# Shaping a minibinder against a DUF721 protein

The target is a DUF721 domain-containing protein, and the sequence here may represent just one domain. Its binding site spans two helices rich in nonpolar side chains, the adjoining N-terminal loop and a short strand.

Target sequence: MQHISRAIEKFLRKSGLEKGVAQQKALFVWSNVVGEKVAENTEAEKVDHGVLMVKTSTPAWRQELQLQKKDIIKKLNKELRKKVIKDIRFL

The binder has 91 residues and meets this site with two helices of its own.

Starting binder: SEVRPGETEEEARRRENREDAKLMKILMLFVRPVARRLREDKRALRRGDRGARARIAESKRKLRILKKALRMLAAANPLLRGEIERFLRAQ

The predicted pose of the binder on its target:
């Protein structure tokens, strides 16, 4: 017997929203991907058209994370099991 | 409903409730940017941006699907029903 969440996920996939749902999941997995130290100094705020918007606590954190951007995107998409995050903008 | 090896029925129910709550939050997070874009595009249409008409139609389609998914979840999970209904009323 299939639980309701699987039925809803199938409905969303058939409706063409699976990619958008996966993009929103990025907000939930951010902390796991970047680790506690980075997570404590950032806030993943929203995803728009595959661009993840991340607020940083200091300009130094923003600059450091810019250097790691490509690796973070790869880790996010691996965790999401879909290539749905195209870019990260650090604010 | 789907009890895993080494899992009691109560443990399965708690796991499924956590999964449902996560799905609810992801869906609610997805509604917000779509609703915001819909408002922005309605304003753009009033200012003469005729391309906004197609974007409005697509956003309305996404909102119908996302709200239906939330209603399916509310119908199947009484613990989440009140929160979902309150959210939908506010939209």
């Amino acid at each position: 017997m299939q639980h309701i969440s699987r039925a809803i996920e199938k409905f969303l996939r058939k409706s063409g929203l699976e990619k958008g749902v996966a993009q929103q999941k990025a907000l939930f997995v951010w902390s796991n991907v970047v680790g506690e130290k980075v997570a404590e100094n950032t806030e993943a705020e929203k995803v728009d058209h595959g661009v993840l918007m991340v607020k940083t606590s200091t300009p130094a954190w923003r600059q450091e994370l810019q250097l790691q951007k490509k690796d973070i995107i790869k880790k996010l998409n691996k965790e999401l099991r879909k290539k749905v995050i195209k870019d990260i903008r650090f604010l | 409903s789907e009890v895993r090896p080494g899992e009691t029925e109560e443990e399965a129910r708690r796991r499924e409730n956590r999964e449902d709550a996560k799905l609810m939050k992801i869906l609610m997070l997805f509604v917000r940017p779509v609703a915001r874009r819909l408002r922005e595009d309605k304003r753009a249409l009033r200012r003469g941006d005729r391309g906004a008409r197609a974007r409005i139609a697509e956003s309305k389609r996404k909102l119908r699907i996302l709200k239906k998914a939330l209603r399916m979840l509310a119908a199947a999970n009484p613990l989440l029903r009140g929160e979902i209904e309150r959210f939908l009323r506010a939209q």

All structures and binding effects here are computed rather than measured, so they may be mistaken. Each design is compared with the parent sequence, meaning the best one so far. Residues belong to the binder unless labelled as the target's.

## Along the first helix

Suppose Glu16Leu is introduced into the binder. What happens to binding?

Result: Probably little changes. Both side chains rest against target His3, suggesting that this contact does not need a negative charge. The starting binder remains the parent sequence.

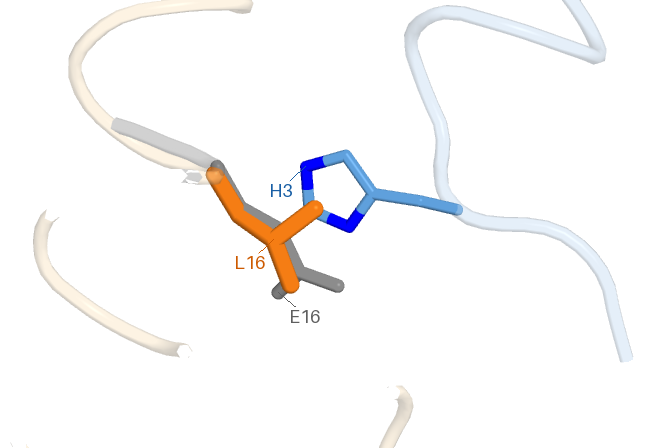
Glu16Leu beside target His3, with the old side chain in gray, the new one in orange and the target's residues in blue. Only one of the repeated predictions is pictured each time, with dashes for its possible hydrogen bonds; the text follows the consensus of the predictions, so the two can differ.

Do Phe30Gln and Arg61Tyr together raise, lower or preserve binding?

Result: They lower predicted binding sharply and are dropped. Phe30 lies against target Gly20, Val21 and Gln24; glutamine gains a hydrogen bond to target Gln24 but loses the valine. Position 61 keeps its hydrogen bond to the backbone of target Ser15. Losing the ring's nonpolar surface is a plausible cause, though either replacement could be responsible.

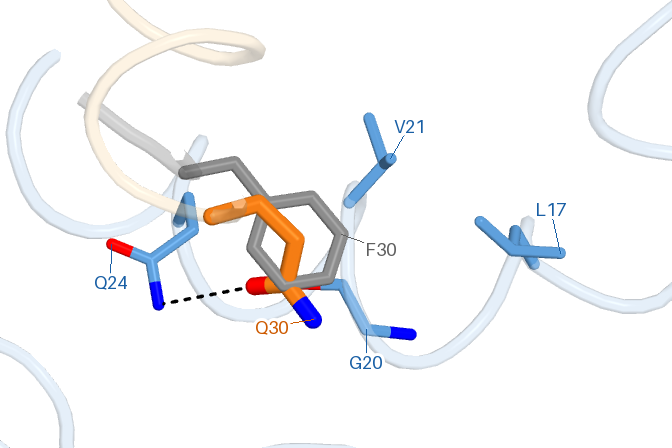
Phe30Gln with target Leu17, Gly20, Val21 and Gln24.

Does the Ile26Trp variant bind more tightly than the parent sequence?

Result: No, it is predicted to bind far less tightly, so Ile26 stays. Both residues touch target Lys25 and Phe28. The contacts alone do not explain the loss, but tryptophan's double ring may be too bulky here.

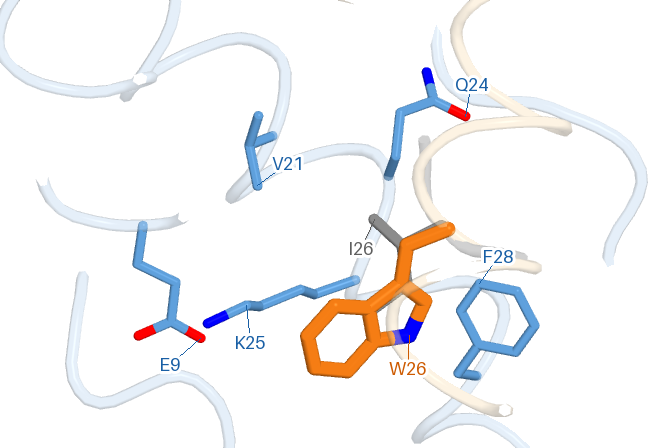
Ile26Trp among target Val21, Gln24, Lys25 and Phe28.

What happens if the replacement is Ile26Leu instead?

Result: Binding probably weakens, and Ile26 stays again. Leucine keeps both contacts and adds target Val21 and Gln24, while Arg37 gains a hydrogen bond to target His49. These gains leave the decline unexplained; isoleucine's shape, branched close to the backbone, may fit better than either alternative.

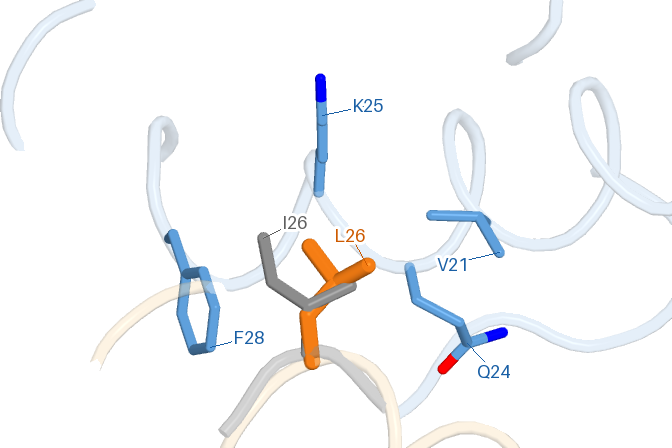
Ile26Leu with target Val21, Gln24, Lys25 and Phe28.

Does Leu23Lys raise, lower or preserve binding?

Result: It lowers predicted binding and is dropped. Leucine touches target Ser5 and Ile8. Lysine gives up the serine and forms a salt bridge with target Glu9, while Asp20 loses its hydrogen bond and packing with target His3. The new charge pair apparently does not repay those losses.

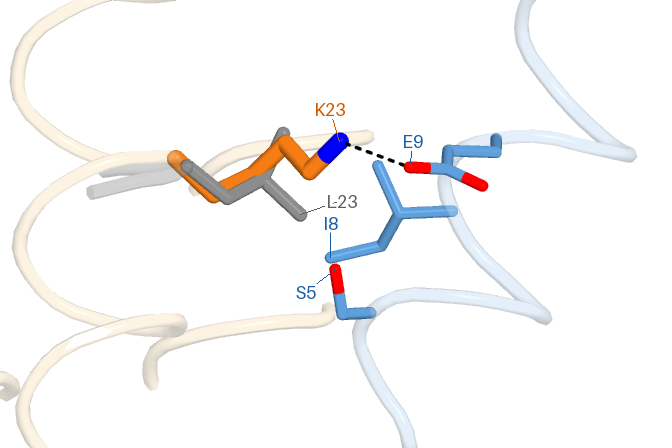
Leu23Lys near target Ser5, Ile8 and Glu9.

## Along the second helix

Does the Ala69Ile variant bind more tightly than the parent sequence?

Result: No, its modelled binding is much weaker, so Ala69 stays. Alanine touches target Phe11. Isoleucine also reaches target Ile8 and Leu12, and Ile26 picks up target Val21, but Met72 loses target Ile8. The larger side chain may crowd a space that suits a methyl group.

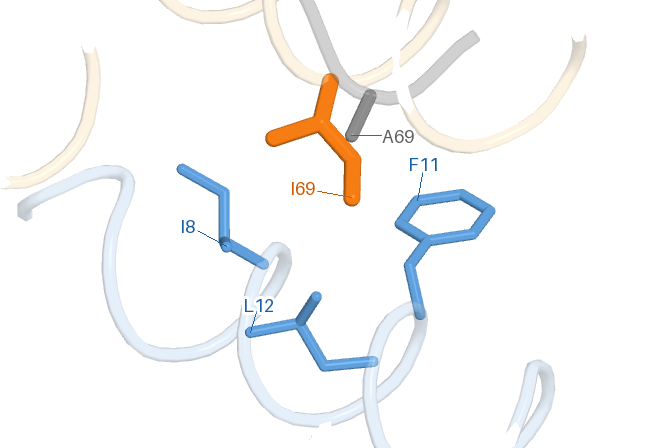
Ala69Ile facing target Ile8, Phe11 and Leu12.

Suppose Ala76Tyr is introduced. How does binding respond?

Result: It probably changes little, and Ala76 stays. Either residue touches target Ile4, so there seems to be room for a ring. Elsewhere, Asp20, Arg36 and Arg37 gain polar contacts and Met72 loses target Phe11, with no clear net benefit.

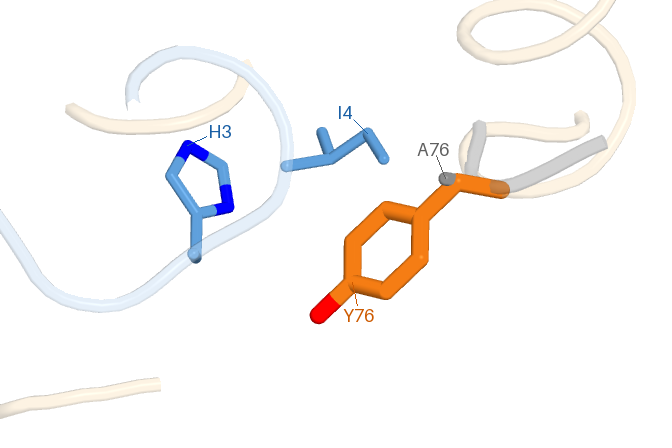
Ala76Tyr beside target His3 and Ile4.

## Across the target's two helices

Does Phe30Tyr raise, lower or preserve binding?

Result: It raises predicted binding and joins the parent sequence. Tyrosine adds a hydroxyl while keeping the ring against target Gly20, Val21 and Gln24. Hydrogen bonds appear from Asp20 to target Ser5 and from Arg37 to target His49. Both also appear with Ala76Tyr, however, so they do not readily explain the gain.

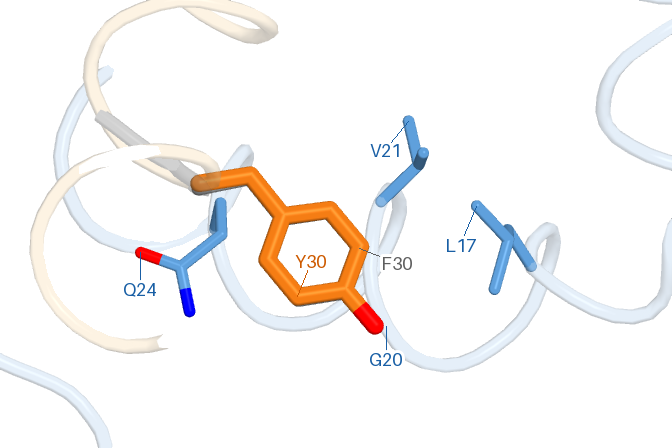
Phe30Tyr with target Leu17, Gly20, Val21 and Gln24.

Does a design with Glu19Leu and Leu23Tyr bind more tightly than this new parent sequence?

Result: No, it is expected to bind less tightly, and both are dropped. Position 19 loses its faint touch on target Ser5. Tyr23 adds target Glu9 to leucine's contacts, but Asp20 loses its packing with target His3 and its bond to target Ser5, and Leu27 parts from target Leu12. Like lysine, tyrosine at 23 may unsettle its neighbors, though its effect is not isolated.

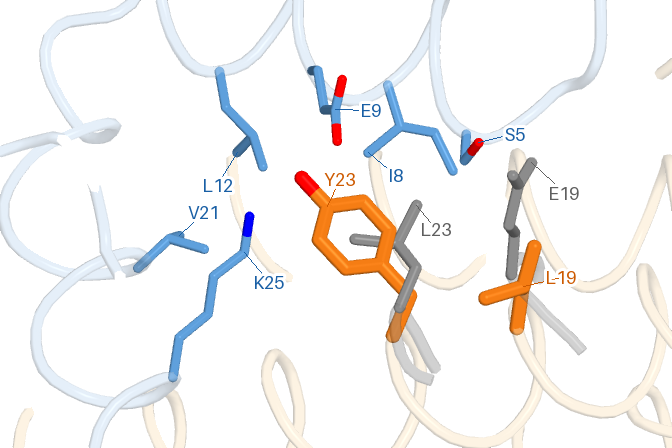
Leu23Tyr and Glu19Leu with target Ser5, Ile8, Glu9 and Leu12.

What happens to binding if Met72Leu is introduced?

Result: Probably very little, and Met72 stays. Flexible methionine reaches target Ile8 and Phe11, whereas the shorter leucine reaches only the isoleucine. Contact with the ring seems dispensable from this position.

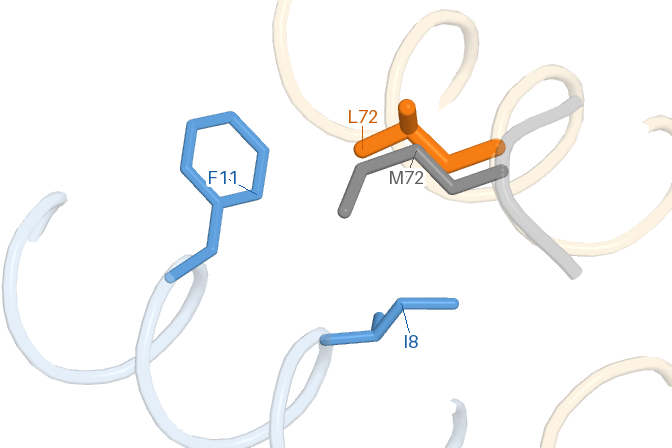
Met72Leu near target Ile8 and Phe11.

Does Lys68Val raise, lower or preserve binding?

Result: It preserves predicted binding, leaving the parent sequence unchanged. Both residues lie against target Phe11. Lysine's hydrocarbon stem can offer nonpolar surface much as valine does, and its charge appears unimportant here.

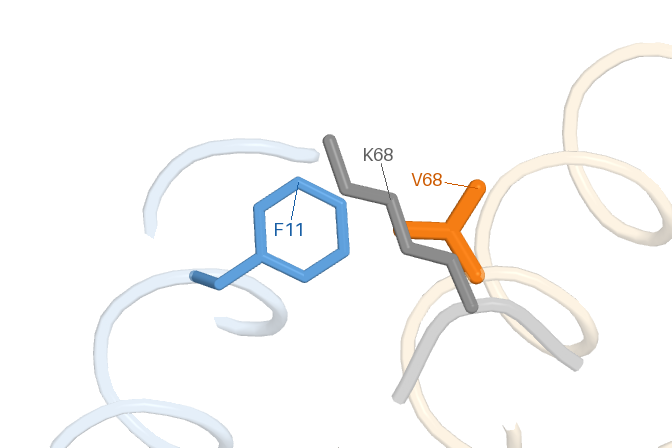
Lys68Val beside target Phe11.

Does the variant with Lys22Leu and Pro33Ile bind more tightly than the parent sequence?

Result: Yes, tighter binding is predicted, and both are carried forward. Leu22 replaces a charged neighbor of target Phe28 with a nonpolar one. Pro33 has no lasting target contact and Ile33 only grazes target Gln24, but removing proline may steady the helix. Either could account for the gain, which comes despite Leu27 losing target Leu12 and the loss of hydrogen bonds to target Ser5 and His49.

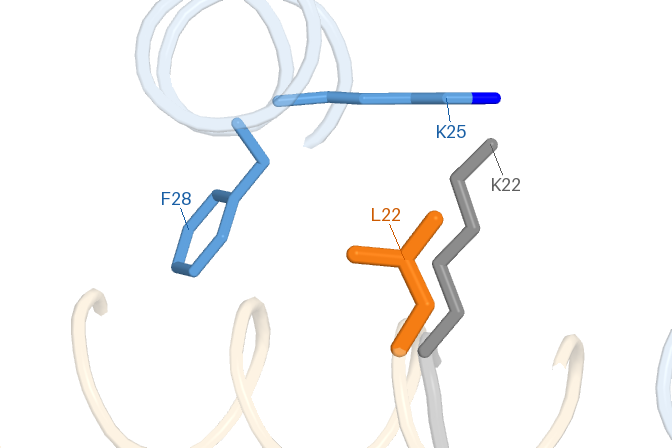
Lys22Leu with target Lys25 and Phe28.

## Near the target's N-terminus

Suppose Glu16Leu is introduced into this updated parent sequence. What happens?

Result: Binding probably stays about the same, and Glu16 remains. Leucine again keeps the contact with target His3. Nearby, Glu2 trades its salt bridge with target Arg6 for a hydrogen bond to the backbone of target His3.

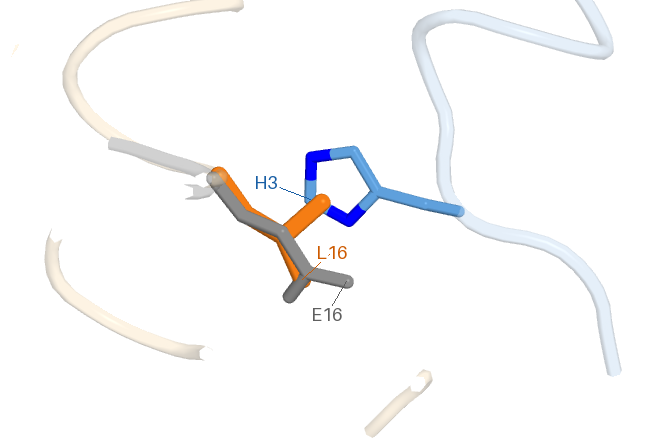
Glu16Leu next to target His3.

Does Glu2Gln raise, lower or preserve binding?

Result: It preserves computed binding and is not adopted. Neutral glutamine gives up the salt bridge with target Arg6 and finds no lasting contact. Charge pairs on loops often add little because water competes for both partners, which may be the case here.

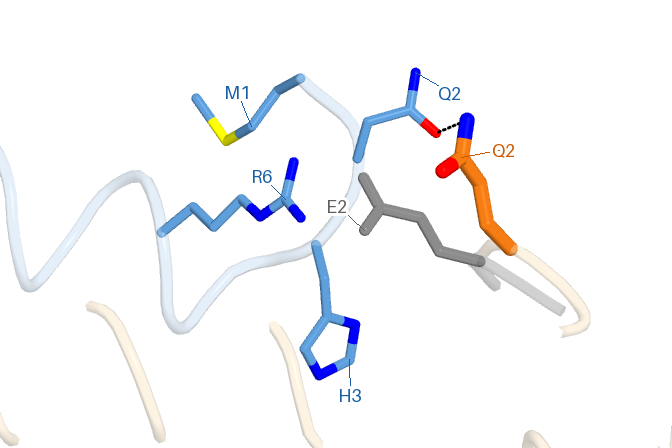
Binder Glu2Gln near target Met1, Gln2, His3 and Arg6.

## Around the target's second helix

Does the Leu29Ala variant bind more tightly than the parent sequence?

Result: Yes, it is predicted to bind more tightly and becomes the parent sequence. Alanine still touches target Phe28. Meanwhile, Asp20 regains its bond to target Ser5, Leu27 returns to target Leu12, and Ile33 meets target Asp48. Trimming the side chain may let the whole helix settle more comfortably.

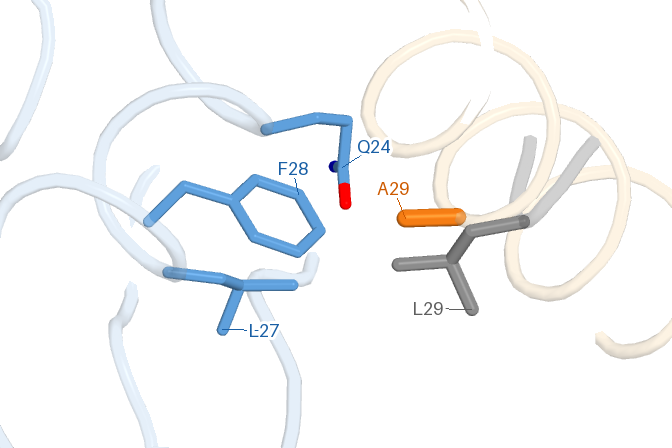
Leu29Ala with target Gln24, Leu27 and Phe28.

What happens if Tyr30Phe and Lys68Arg are introduced together?

Result: Binding probably changes little, and neither is kept. Phe30 retains tyrosine's contacts and adds target Leu17. Arg68, like lysine, lies against target Phe11, while Arg4 comes near the similarly charged target Arg6. Tyrosine's earlier advantage may depend on the surrounding sequence, or the two replacements may offset each other.

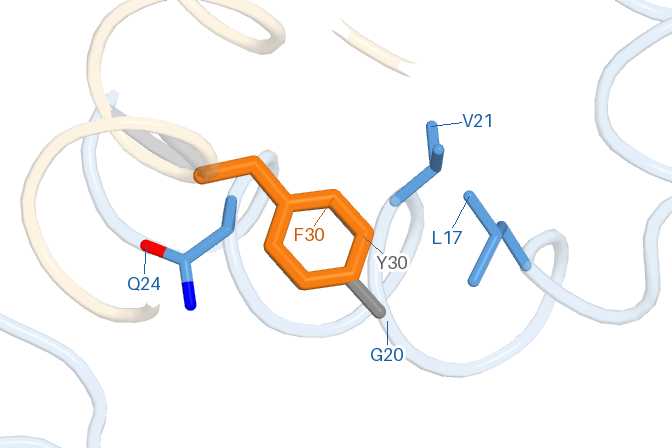
Tyr30Phe with target Leu17, Gly20, Val21 and Gln24.

## The target's first helix and adjoining loop

Does Glu16Gln raise, lower or preserve binding?

Result: It preserves predicted binding, so Glu16 stays. Glutamine rests on target His3 just as glutamate does. Charged, neutral polar and nonpolar side chains all seem acceptable here.

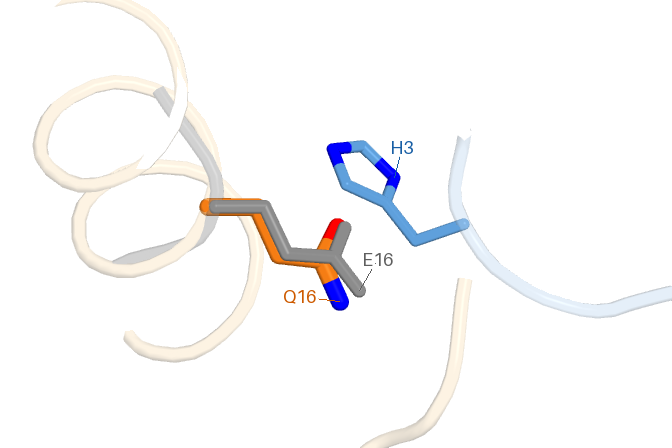
Glu16Gln beside target His3.

Does Met72Leu make the current parent sequence bind more tightly?

Result: No, it is expected to bind about as tightly, and Met72 stays. Leucine again keeps target Ile8 and loses target Phe11. Ala69 also loses that ring, while Ala29 gains target Gln24, a rearrangement the interface seems to absorb.

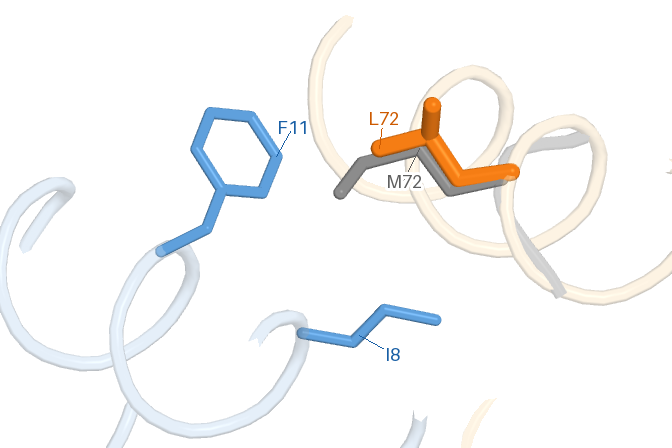
Met72Leu with target Ile8 and Phe11.

Suppose Lys68Ala and Met72Ala are introduced together. What happens to binding?

Result: Probably little changes, and the parent sequence stands. Ala72 still touches target Ile8, but positions 68, 69 and 72 all lose target Phe11, and Arg37 loses its hydrogen bond to target His49. The two long side chains apparently contribute little overall.

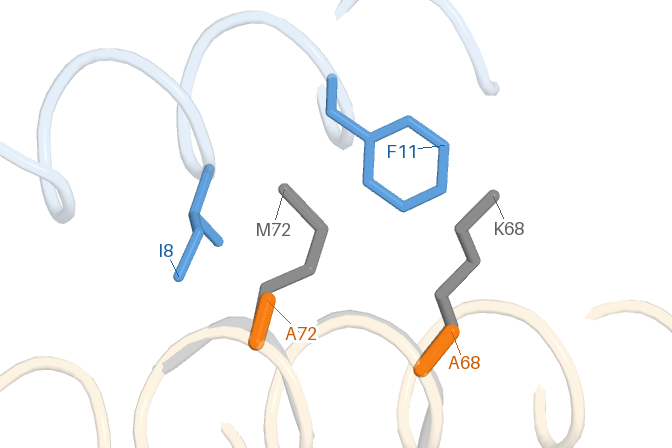
Met72Ala and Lys68Ala near target Ile8 and Phe11.

## The whole interface

The best design carries Lys22Leu, Leu29Ala, Phe30Tyr and Pro33Ile. Its predicted binding is far better than the starting binder's, and its interface is modelled with confidence.

Final binder: SEVRPGETEEEARRRENREDALLMKILMAYVRIVARRLREDKRALRRGDRGARARIAESKRKLRILKKALRMLAAANPLLRGEIERFLRAQ

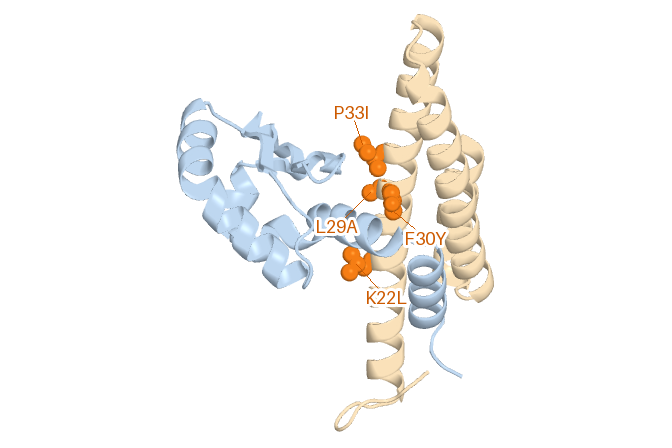
The final complex, with the target in pale blue, the binder in pale orange and side chains that differ from the start as orange spheres.

The predictions favor a first helix with well-sized, largely nonpolar side chains: Leu23 against target Ser5 and Ile8, Ile26 against target Lys25 and Phe28, and a small alanine at 29. They favor an aromatic ring at 30 over target Gly20, Val21 and Gln24, with tyrosine ahead of phenylalanine when compared alone. Leu22 and Ile33 are favored as a pair, meeting target Phe28 at one end and target Val47 and Asp48 at the other.

On the second helix, the predictions favor keeping Ala69 small beside target Phe11 and Leu12. Ile65, Leu66 and Leu73 add nonpolar packing, and Asp20, Arg37 and Arg61 supply polar contacts around the site, though none of these is varied alone. Positions 2, 16, 68, 72 and 76 tolerate the replacements tried.

The replacements to avoid are tryptophan or leucine at 26, isoleucine at 69 and lysine at 23, along with the pairs Phe30Gln with Arg61Tyr and Glu19Leu with Leu23Tyr. Several of these add contacts yet weaken predicted binding, suggesting that this target rewards how well a side chain fits more than how much it touches.